# Reading a binding interface: a minibinder against HPr

A histidine in a surface loop is the signature residue of the phosphocarrier protein HPr, carrying the phosphoryl group that bacteria relay during sugar uptake. The target here was an HPr from Clostridia, and the binder was a helical miniprotein of 68 residues.

Target sequence: MLNKKFTIISAEGLHLRTAGILANELCKYDCDSEILYKGDMINAKSLLNIMAACIKCGDEIELQCNGIDEKEAIEKAEKLIASDFNVD

Starting binder sequence: PSMAEQLRELLEVFGVEEDDPRYRRIVEAGLRGDSEAVRRILPDAAPELARDIVMLVRMARAEAEANQ

The two are predicted to dock like this:
Amino acid sequence: MLNKKFTIISAEGLHLRTAGILANELCKYDCDSEILYKGDMINAKSLLNIMAACIKCGDEIELQCNGIDEKEAIEKAEKLIASDFNVD
Amino acid sequence: PSMAEQLRELLEVFGVEEDDPRYRRIVEAGLRGDSEAVRRILPDAAPELARDIVMLVRMARAEAEANQ
């Protein structure tokens, strides 16, 4: 199990576009992926669950990945967040 | 923002603008609950995301009907 903290720098936070990109990429990995945010565990593979959390620009989240490909999943999420969800 | 606007913004991530013929096809598939049809139109969408798209389509219709 790997945990890593990220600060969301995207102006829209983790909403619709950014949540959709993150959730869709994490769905490609076998590991369980959860976001810890304000004391709640959120299914990081669910766009609707991420949007419901109302994560804003400047907020800190902790991504928890637990499974065979947990390292690869965390590294992909890091690249997405660092690139402000520019997927090209 | 309305659920319809949220759906529109999400589909733009996949290159599906509102005037794209795929847009109406995704809406129609979502209304009948057919996430596999959504995946055939959007092959880059994971099964979980396709299910979320179906739910978003249905929520957008319910919201539109409530406002009529």
């Amino acid at each position: 199990m790997l945990n890593k903290k990220f600060t969301i720098i995207s102006a829209e936070g983790l909403h619709l576009r950014t949540a959709g990109i993150l959730a869709n990429e994490l769905c490609k990995y076998d590991c369980d992926s959860e976001i810890l945010y304000k004391g709640d565990m959120i299914n990081a593979k669910s766009l609707l669950n991420i949007m419901a959390a109302c994560i804003k620009c400047g907020d800190e989240i902790e991504l928890q990945c637990n499974g065979i490909d947990e390292k690869e999943a965390i590294e992909k999420a890091e690249k997405l967040i660092a690139s402000d969800f520019n997927v090209d | 923002p309305s659920m319809a606007e949220q759906l529109r913004e999400l589909l733009e991530v996949f290159g599906v603008e509102e005037d794209d013929p795929r847009y109406r096809r995704i809406v129609e598939a979502g209304l009948r609950g057919d996430s596999e049809a959504v995946r055939r139109i959007l092959p880059d969408a994971a099964p979980e995301l396709a299910r979320d798209i179906v739910m978003l389509v249905r929520m957008a219709r319910a919201e539109a009907e409530a406002n009529q």

That histidine, His15, lay at the edge of the site. The binder's first helix rested against target Leu16, Arg17 and Ile21, a binder loop met Asn24 and Cys27, and the fourth helix reached across to Leu47 and Leu48.

All structures and binding effects described here were computed, and none was measured. Each design was made from the best one so far, called the reference, and compared with it. Substitutions always refer to the binder.

## 1. Q6L and D44N

Binder Gln6, in the first helix, lay against target Leu16, while loop residue Asp44 hydrogen-bonded through its backbone to target Asn24. Replacing them with leucine and asparagine was predicted to be harmful, and the starting design remained the reference. The variant could not be placed reliably on the target, and either substitution could have been responsible.

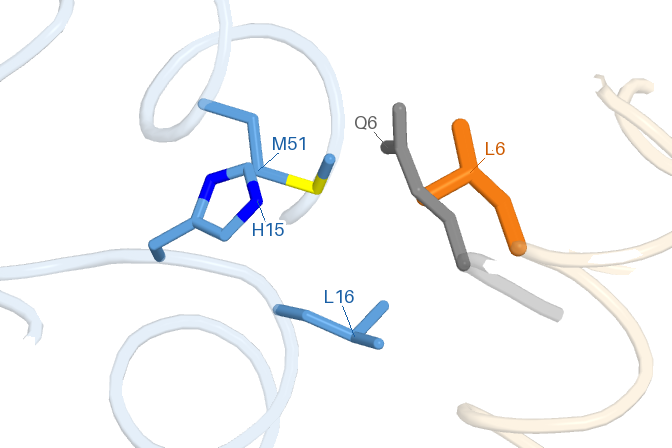
Q6L near target His15, Leu16 and Met51, with the old side chain gray, the new one orange and target residues blue. Each close-up shows one of several predicted models, with close polar atoms joined by dashes; the discussion ignores those that don't recur across predictions.

## 2. L56V

Leu56, in the binder's fourth helix, had no consistent contact with the target. With valine there, the design was a far better predicted binder and became the reference. Val56 packed against target Leu16. Since the shorter side chain gained the contact, its compact shape may have let the helix settle more closely against the target.

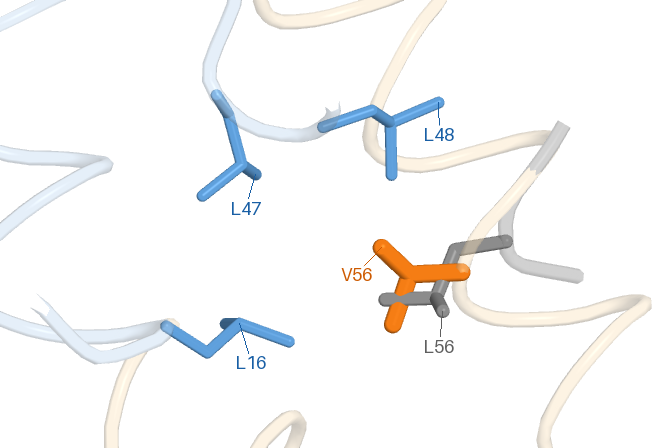
L56V with target Leu16, Leu47 and Leu48.

## 3. P1Q and M3F

The binder's terminal Pro1 made no lasting target contact, whereas Met3, in the first helix, rested on target Met51. This design underperformed badly in silico and was dropped. Gln1 only grazed target His15, and Phe3 lost the Met51 contact. A rigid ring may have fitted less well than flexible methionine, although the two substitutions were not separated.

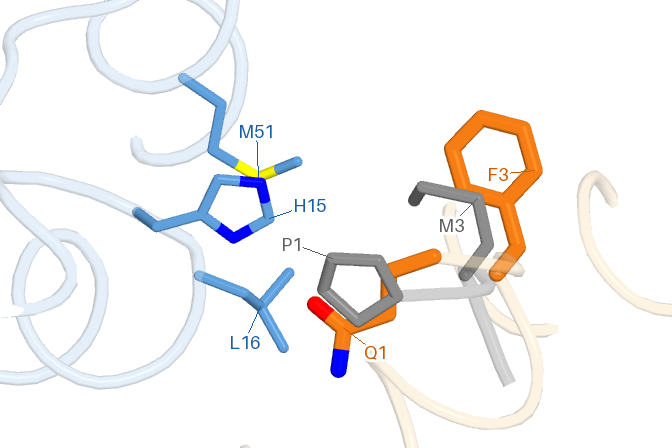
P1Q and M3F with target His15, Leu16 and Met51.

## 4. D52L

Asp52, in the binder's fourth helix, hydrogen-bonded to the backbone of target Leu47 and packed against Leu47 and Leu48. The predicted effect of leucine was strongly negative, so Asp52 stayed. No dependable binding arrangement emerged. Leucine might seem a natural partner for other leucines, but its side chain cannot accept a hydrogen bond, and it probably left the target backbone unsatisfied.

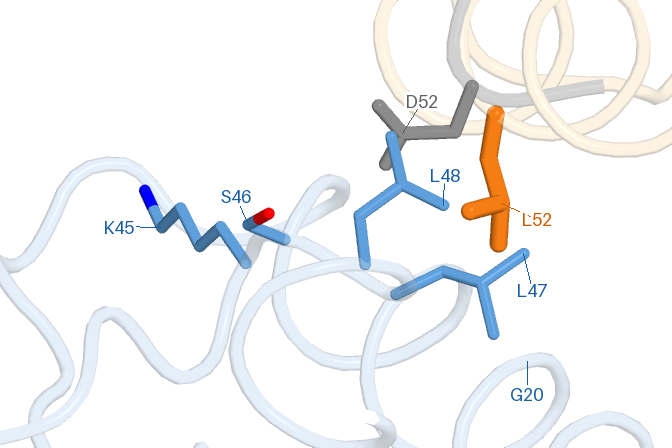
D52L, laid onto the earlier design's pose, with target Gly20, Lys45, Ser46, Leu47 and Leu48.

## 5. L7V and L10N

In the binder's first helix, Leu7 brushed target Leu16 and Leu10 packed against it. The double variant was expected to be a much weaker binder and was set aside. Its position on the target was uncertain. Putting polar asparagine against a hydrophobic surface was a plausible cause, but shortening Leu7 may also have contributed.

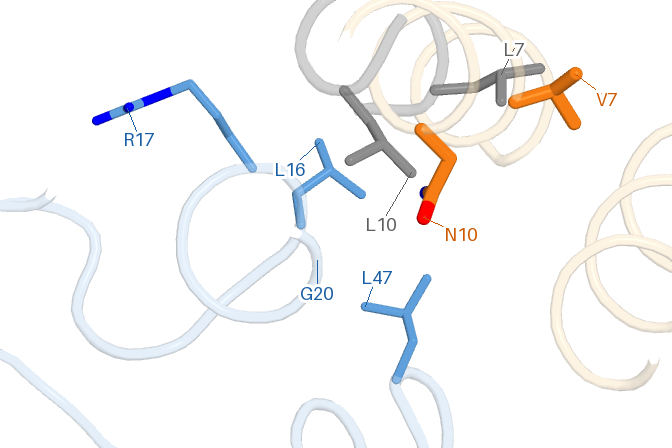
L7V and L10N with target Leu16, Arg17, Gly20 and Leu47.

## 6. L49F

Binder Leu49, in the fourth helix, sat against target Asn24 and Leu47. Phenylalanine was predicted to be very harmful, and leucine was retained.

Phe49 touched target Gly20 and Asn24 but no longer Leu47, and the backbone hydrogen bond from binder Asp44 to Asn24 disappeared. New contacts formed elsewhere: binder Leu10 with target Gly20, Val13 with target Val87, and Glu48 with target Lys45. The larger ring apparently shifted the binder, and the added contacts did not make up for what was lost.

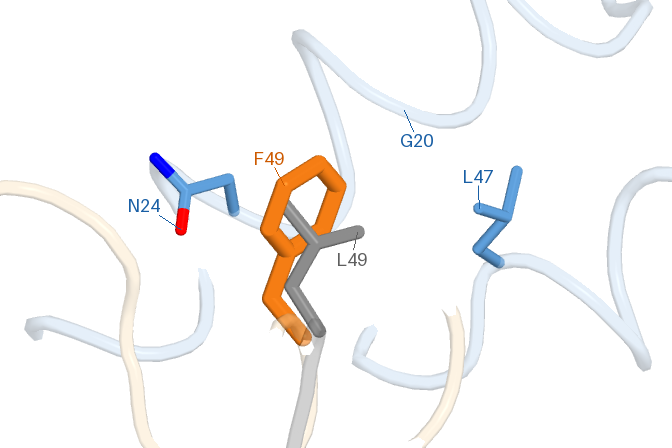
L49F with target Gly20, Asn24 and Leu47.

## 7. L10I

Binder Leu10, which leaned on target Leu16, was exchanged for its isomer isoleucine. The result was a far poorer predicted binder, leaving the reference unchanged. The model found no convincing way to dock it. Hydrophobicity alone was evidently insufficient: isoleucine branches closer to the backbone, which may have spoiled the fit.

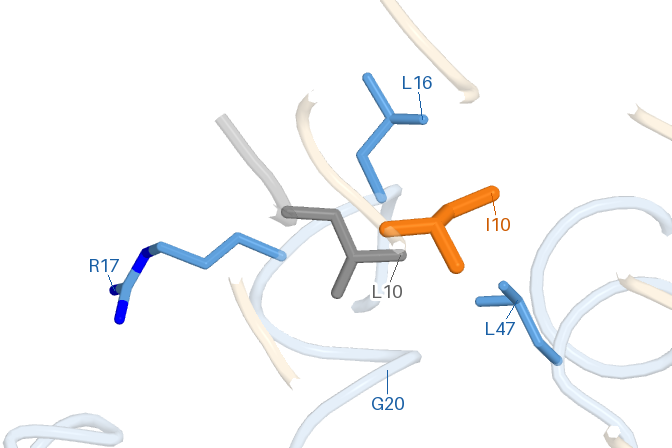
L10I with target Leu16, Arg17, Gly20 and Leu47.

## 8. M55V

Met55, in the binder's fourth helix, rested on target Leu48. The valine design outperformed the reference in silico and replaced it, carrying both Val55 and Val56. Val55 touched the same target residue, so the contacts did not explain the gain. A less flexible side chain may have been easier to hold in place.

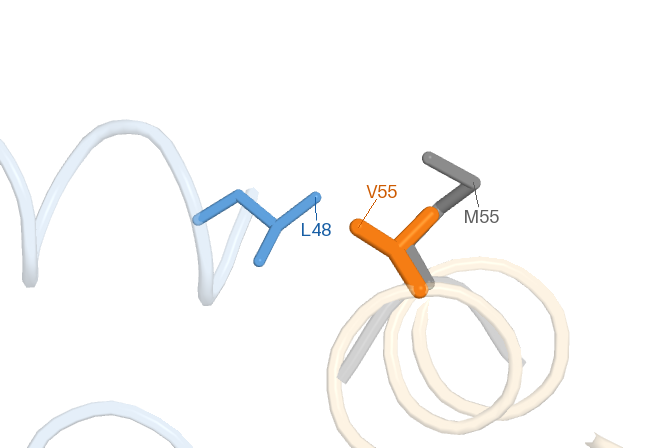
M55V with target Leu48.

## 9. D52F

Here phenylalanine replaced binder Asp52, which lay against target Leu47 and Leu48 and hydrogen-bonded to the Leu47 backbone. This design was expected to be a far weaker binder and was discarded. It had no well-defined placement. As with leucine, a larger nonpolar surface seemed unable to stand in for a hydrogen-bond acceptor.

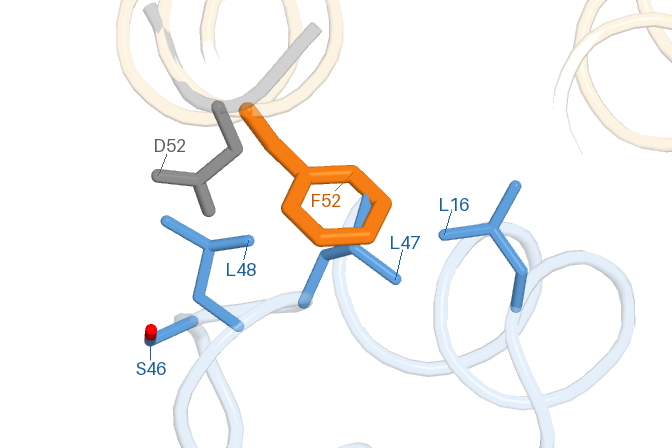
D52F, laid onto the earlier design's pose, with target Leu16, Ser46, Leu47 and Leu48.

## 10. V13Q and V56F

Binder Val13, in the first helix, packed against target Arg17 and Ile21, and Val56 against Leu16. Together the substitutions had a large negative predicted effect, and both valines were kept. The complex could not be modelled with confidence. Glutamine may have suited Ile21 poorly, or phenylalanine may have crowded a position where even leucine had done worse than valine.

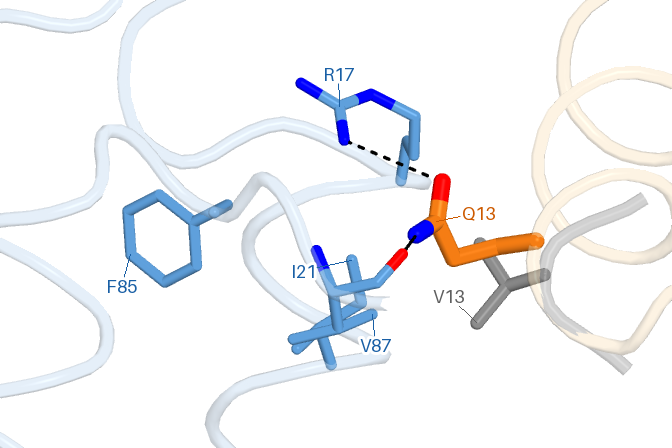
V13Q with target Arg17, Ile21, Phe85 and Val87.

## 11. Q6Y

In the current reference, binder Gln6 packed against target Leu16 and hydrogen-bonded to both its backbone and His15. The tyrosine variant severely underperformed in silico and was not carried forward. Its binding geometry was unresolved. A bulky ring probably could not reproduce the hydrogen bonds of glutamine's slender amide, something the leucine in design 1 could not have done either.

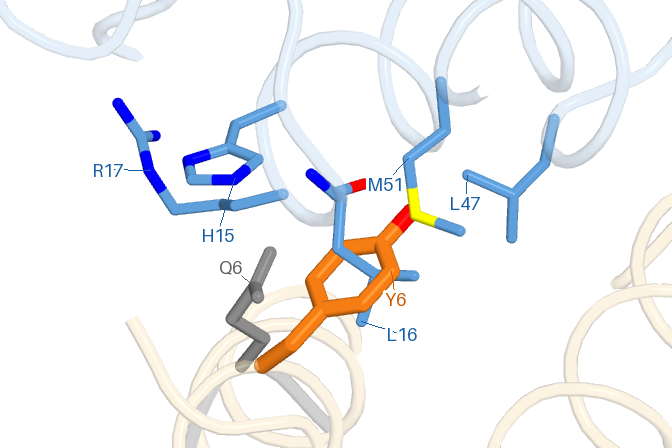
Q6Y, laid onto the earlier design's pose, with target His15, Leu16, Arg17, Leu47 and Met51.

## 12. L10F and A37T

Binder Leu10 contacted target Leu16, while Ala37, in the third helix, had no steady partner on the target. The pair of substitutions was predicted to be helpful, and both entered the reference.

Phe10 kept the Leu16 contact and extended to target Arg17 and Gly20, whereas Thr37 made no stable contact. Glycine has no side chain, so it leaves room on a helix surface that a flat ring can cover. That offered a likely explanation, though neither substitution was tested alone.

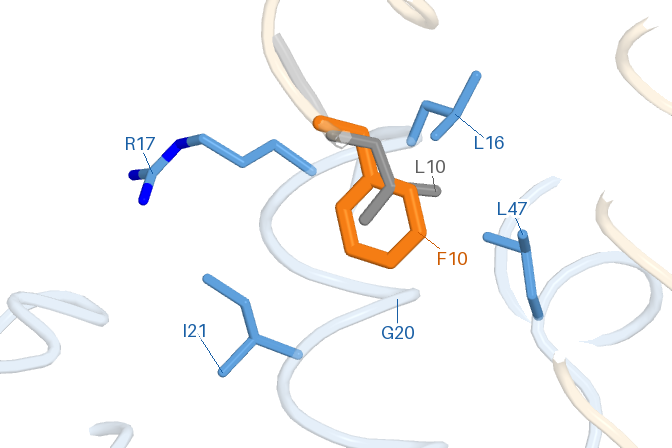
L10F with target Leu16, Arg17, Gly20, Ile21 and Leu47.

## 13. D52E

Glutamate lengthened binder Asp52, the partner of target Leu47 and Leu48, by one carbon. The substitution was predicted to be harmless but brought no clear gain, so aspartate stayed. Glu52 hydrogen-bonded to target Ser46 and to the backbones of Leu47 and Leu48, and packed against these residues. Set beside leucine and phenylalanine, it suggested that the carboxylate mattered more than the exact length.

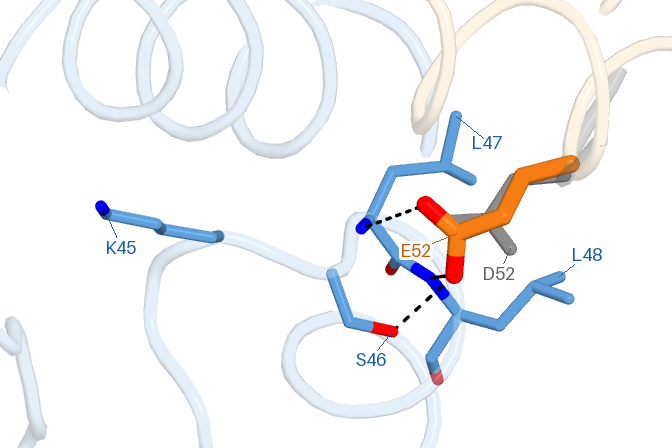
D52E with target Lys45, Ser46, Leu47 and Leu48.

## 14. D19G

Asp19 sat in a binder loop with no regular target contact. The glycine design performed about like the reference in silico and was not adopted. Gly19 also stayed clear of the target. Elsewhere, binder Gln6 lost its hydrogen bond to the target Leu16 backbone and Val56 lost its Leu16 contact, so these interactions could apparently loosen without an obvious penalty.

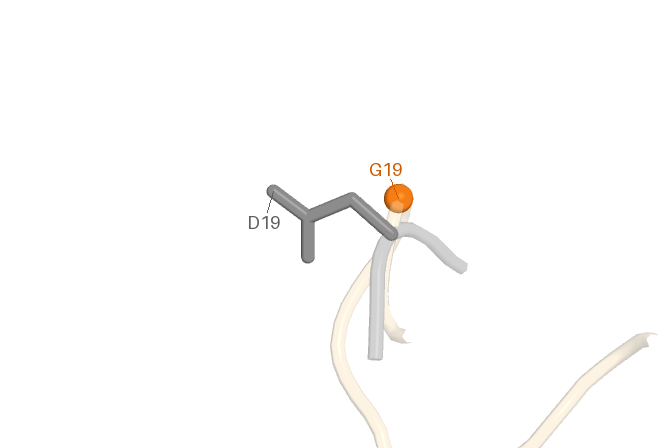
D19G, with no target residue close enough to be drawn.

## 15. F10Q

Binder Phe10 covered target Leu16, Arg17 and Gly20. Glutamine in its place gave a much poorer predicted binder, and the ring was kept. No trustworthy complex was obtained. A polar amide probably could not replace the broad nonpolar packing, in keeping with the asparagine in design 5.

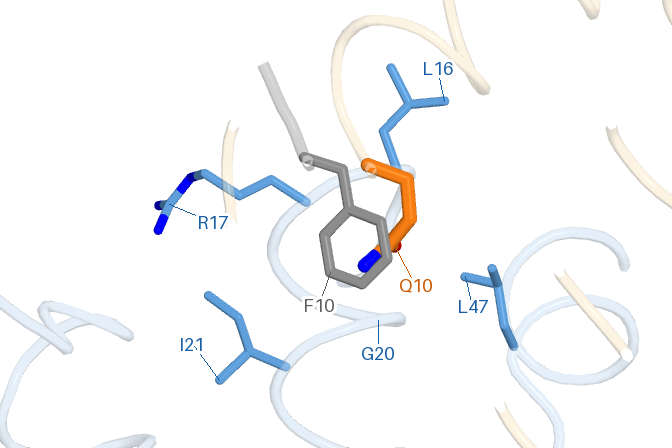
F10Q with target Leu16, Arg17, Gly20, Ile21 and Leu47.

## 16. V55H

Binder Val55, resting on target Leu48, was changed to histidine. The predicted effect was roughly neutral, and valine remained. His55 packed against Leu48 as well. This position seemed to accept quite different chemistry, so valine's earlier advantage over methionine was unlikely to be simply a matter of small size.

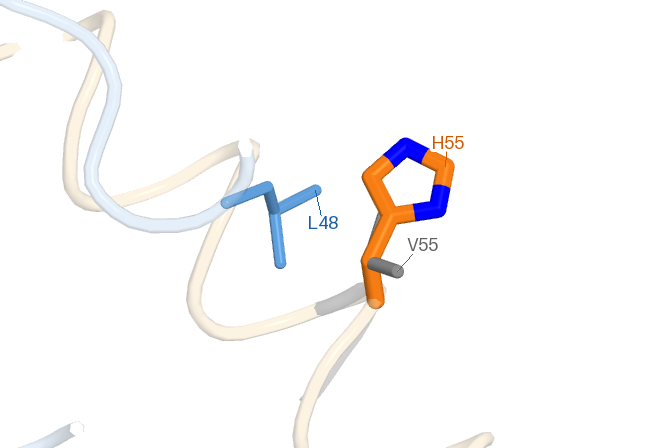
V55H with target Leu48.

## 17. D44G and A46S

Binder loop residues Asp44 and Ala46 both hydrogen-bonded through their backbones to target Asn24, and Ala46 also touched Cys27. With glycine and serine, the design was expected to be a much weaker binder and was rejected. Yet those interactions all survived, and Ser46 of the binder added a side-chain hydrogen bond to Asn24. The contacts did not account for the decline. Greater loop flexibility or the cost of burying a hydroxyl were possible causes.

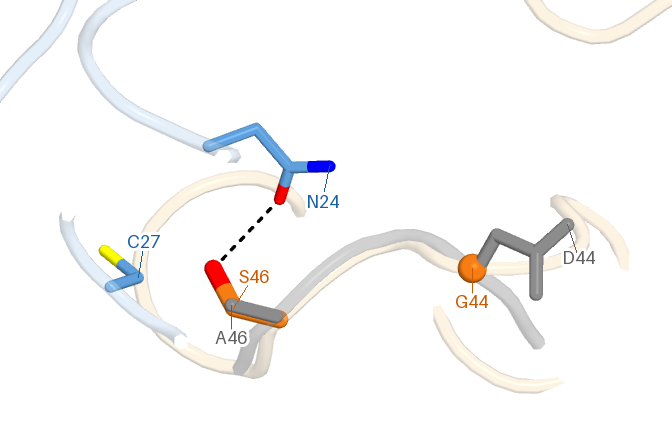
D44G and A46S with target Asn24 and Cys27.

## 18. M59L

Met59, in the binder's fourth helix, only skimmed target Leu48. Leucine was predicted to be harmless, with no real benefit, and the reference stood. Leu59 had no persistent target contact, which suggested that the original glancing touch contributed little.

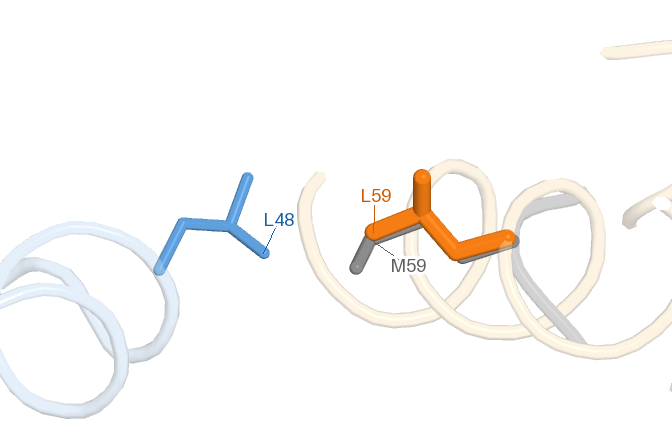
M59L with target Leu48.

## 19. D44G and E48R

Binder Asp44 made its backbone hydrogen bond to target Asn24, and Glu48, in the fourth helix, lay against Cys27. This design was about as good a predicted binder as the reference and did not replace it.

Gly44 preserved the backbone bond, while Arg48 touched target Cys27 and Lys45 despite the reversed charge. Because D44G was tolerated here, A46S became the likelier cause of the decline in design 17, although Arg48 could have masked a cost of glycine.

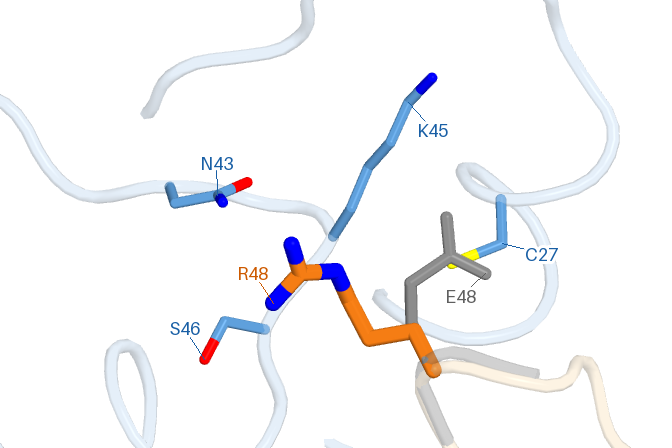
E48R with target Cys27, Asn43, Lys45 and Ser46.

## The best design and what the target favored

Design 12 was the best overall, combining L10F, A37T, M55V and L56V. It was expected to be a far stronger binder than the starting design, and its interface was modelled with confidence.

Final binder sequence: PSMAEQLREFLEVFGVEEDDPRYRRIVEAGLRGDSETVRRILPDAAPELARDIVVVVRMARAEAEANQ

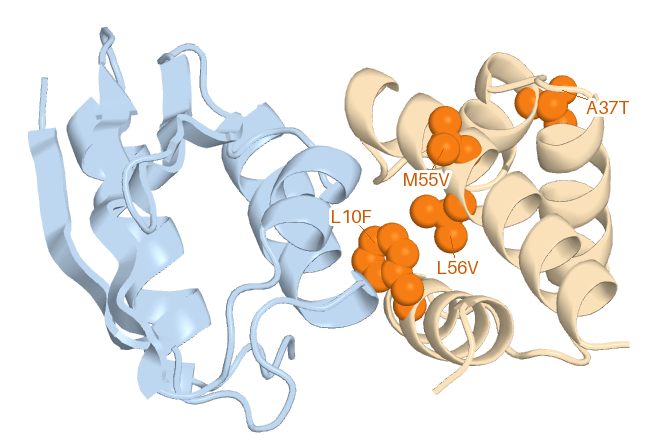
The final complex, with the target pale blue, the binder pale orange and side chains that differ from the start as orange spheres.

The predictions favored closely fitted nonpolar side chains around target Leu16. At binder position 10, that meant phenylalanine spreading over Leu16, Arg17 and Gly20, with leucine workable and isoleucine or polar amides best avoided. Position 56 preferred compact valine, and position 6 preferred glutamine, which could both pack and hydrogen-bond. Val13 against target Arg17 and Ile21 and Met3 against Met51 also appeared worth keeping, though each was changed only as part of a pair.

Near target Leu47 and Leu48, the predictions called for a carboxylate at binder position 52, either aspartate or glutamate, to meet the target backbone. Leucine and phenylalanine there were strongly disfavored. Position 49 suited leucine far better than phenylalanine, while position 55 accepted valine or histidine.

At target Asn24 and Cys27, the favored arrangement was a binder loop offering backbone hydrogen bonds from positions 44 and 46, probably with alanine at 46. Positions 19, 48 and 59 looked more forgiving. Overall, the predictions favored preserving the polar anchors and matching each nonpolar side chain to its space, and they advised against adding bulk or hydrogen bonds merely to make more contacts.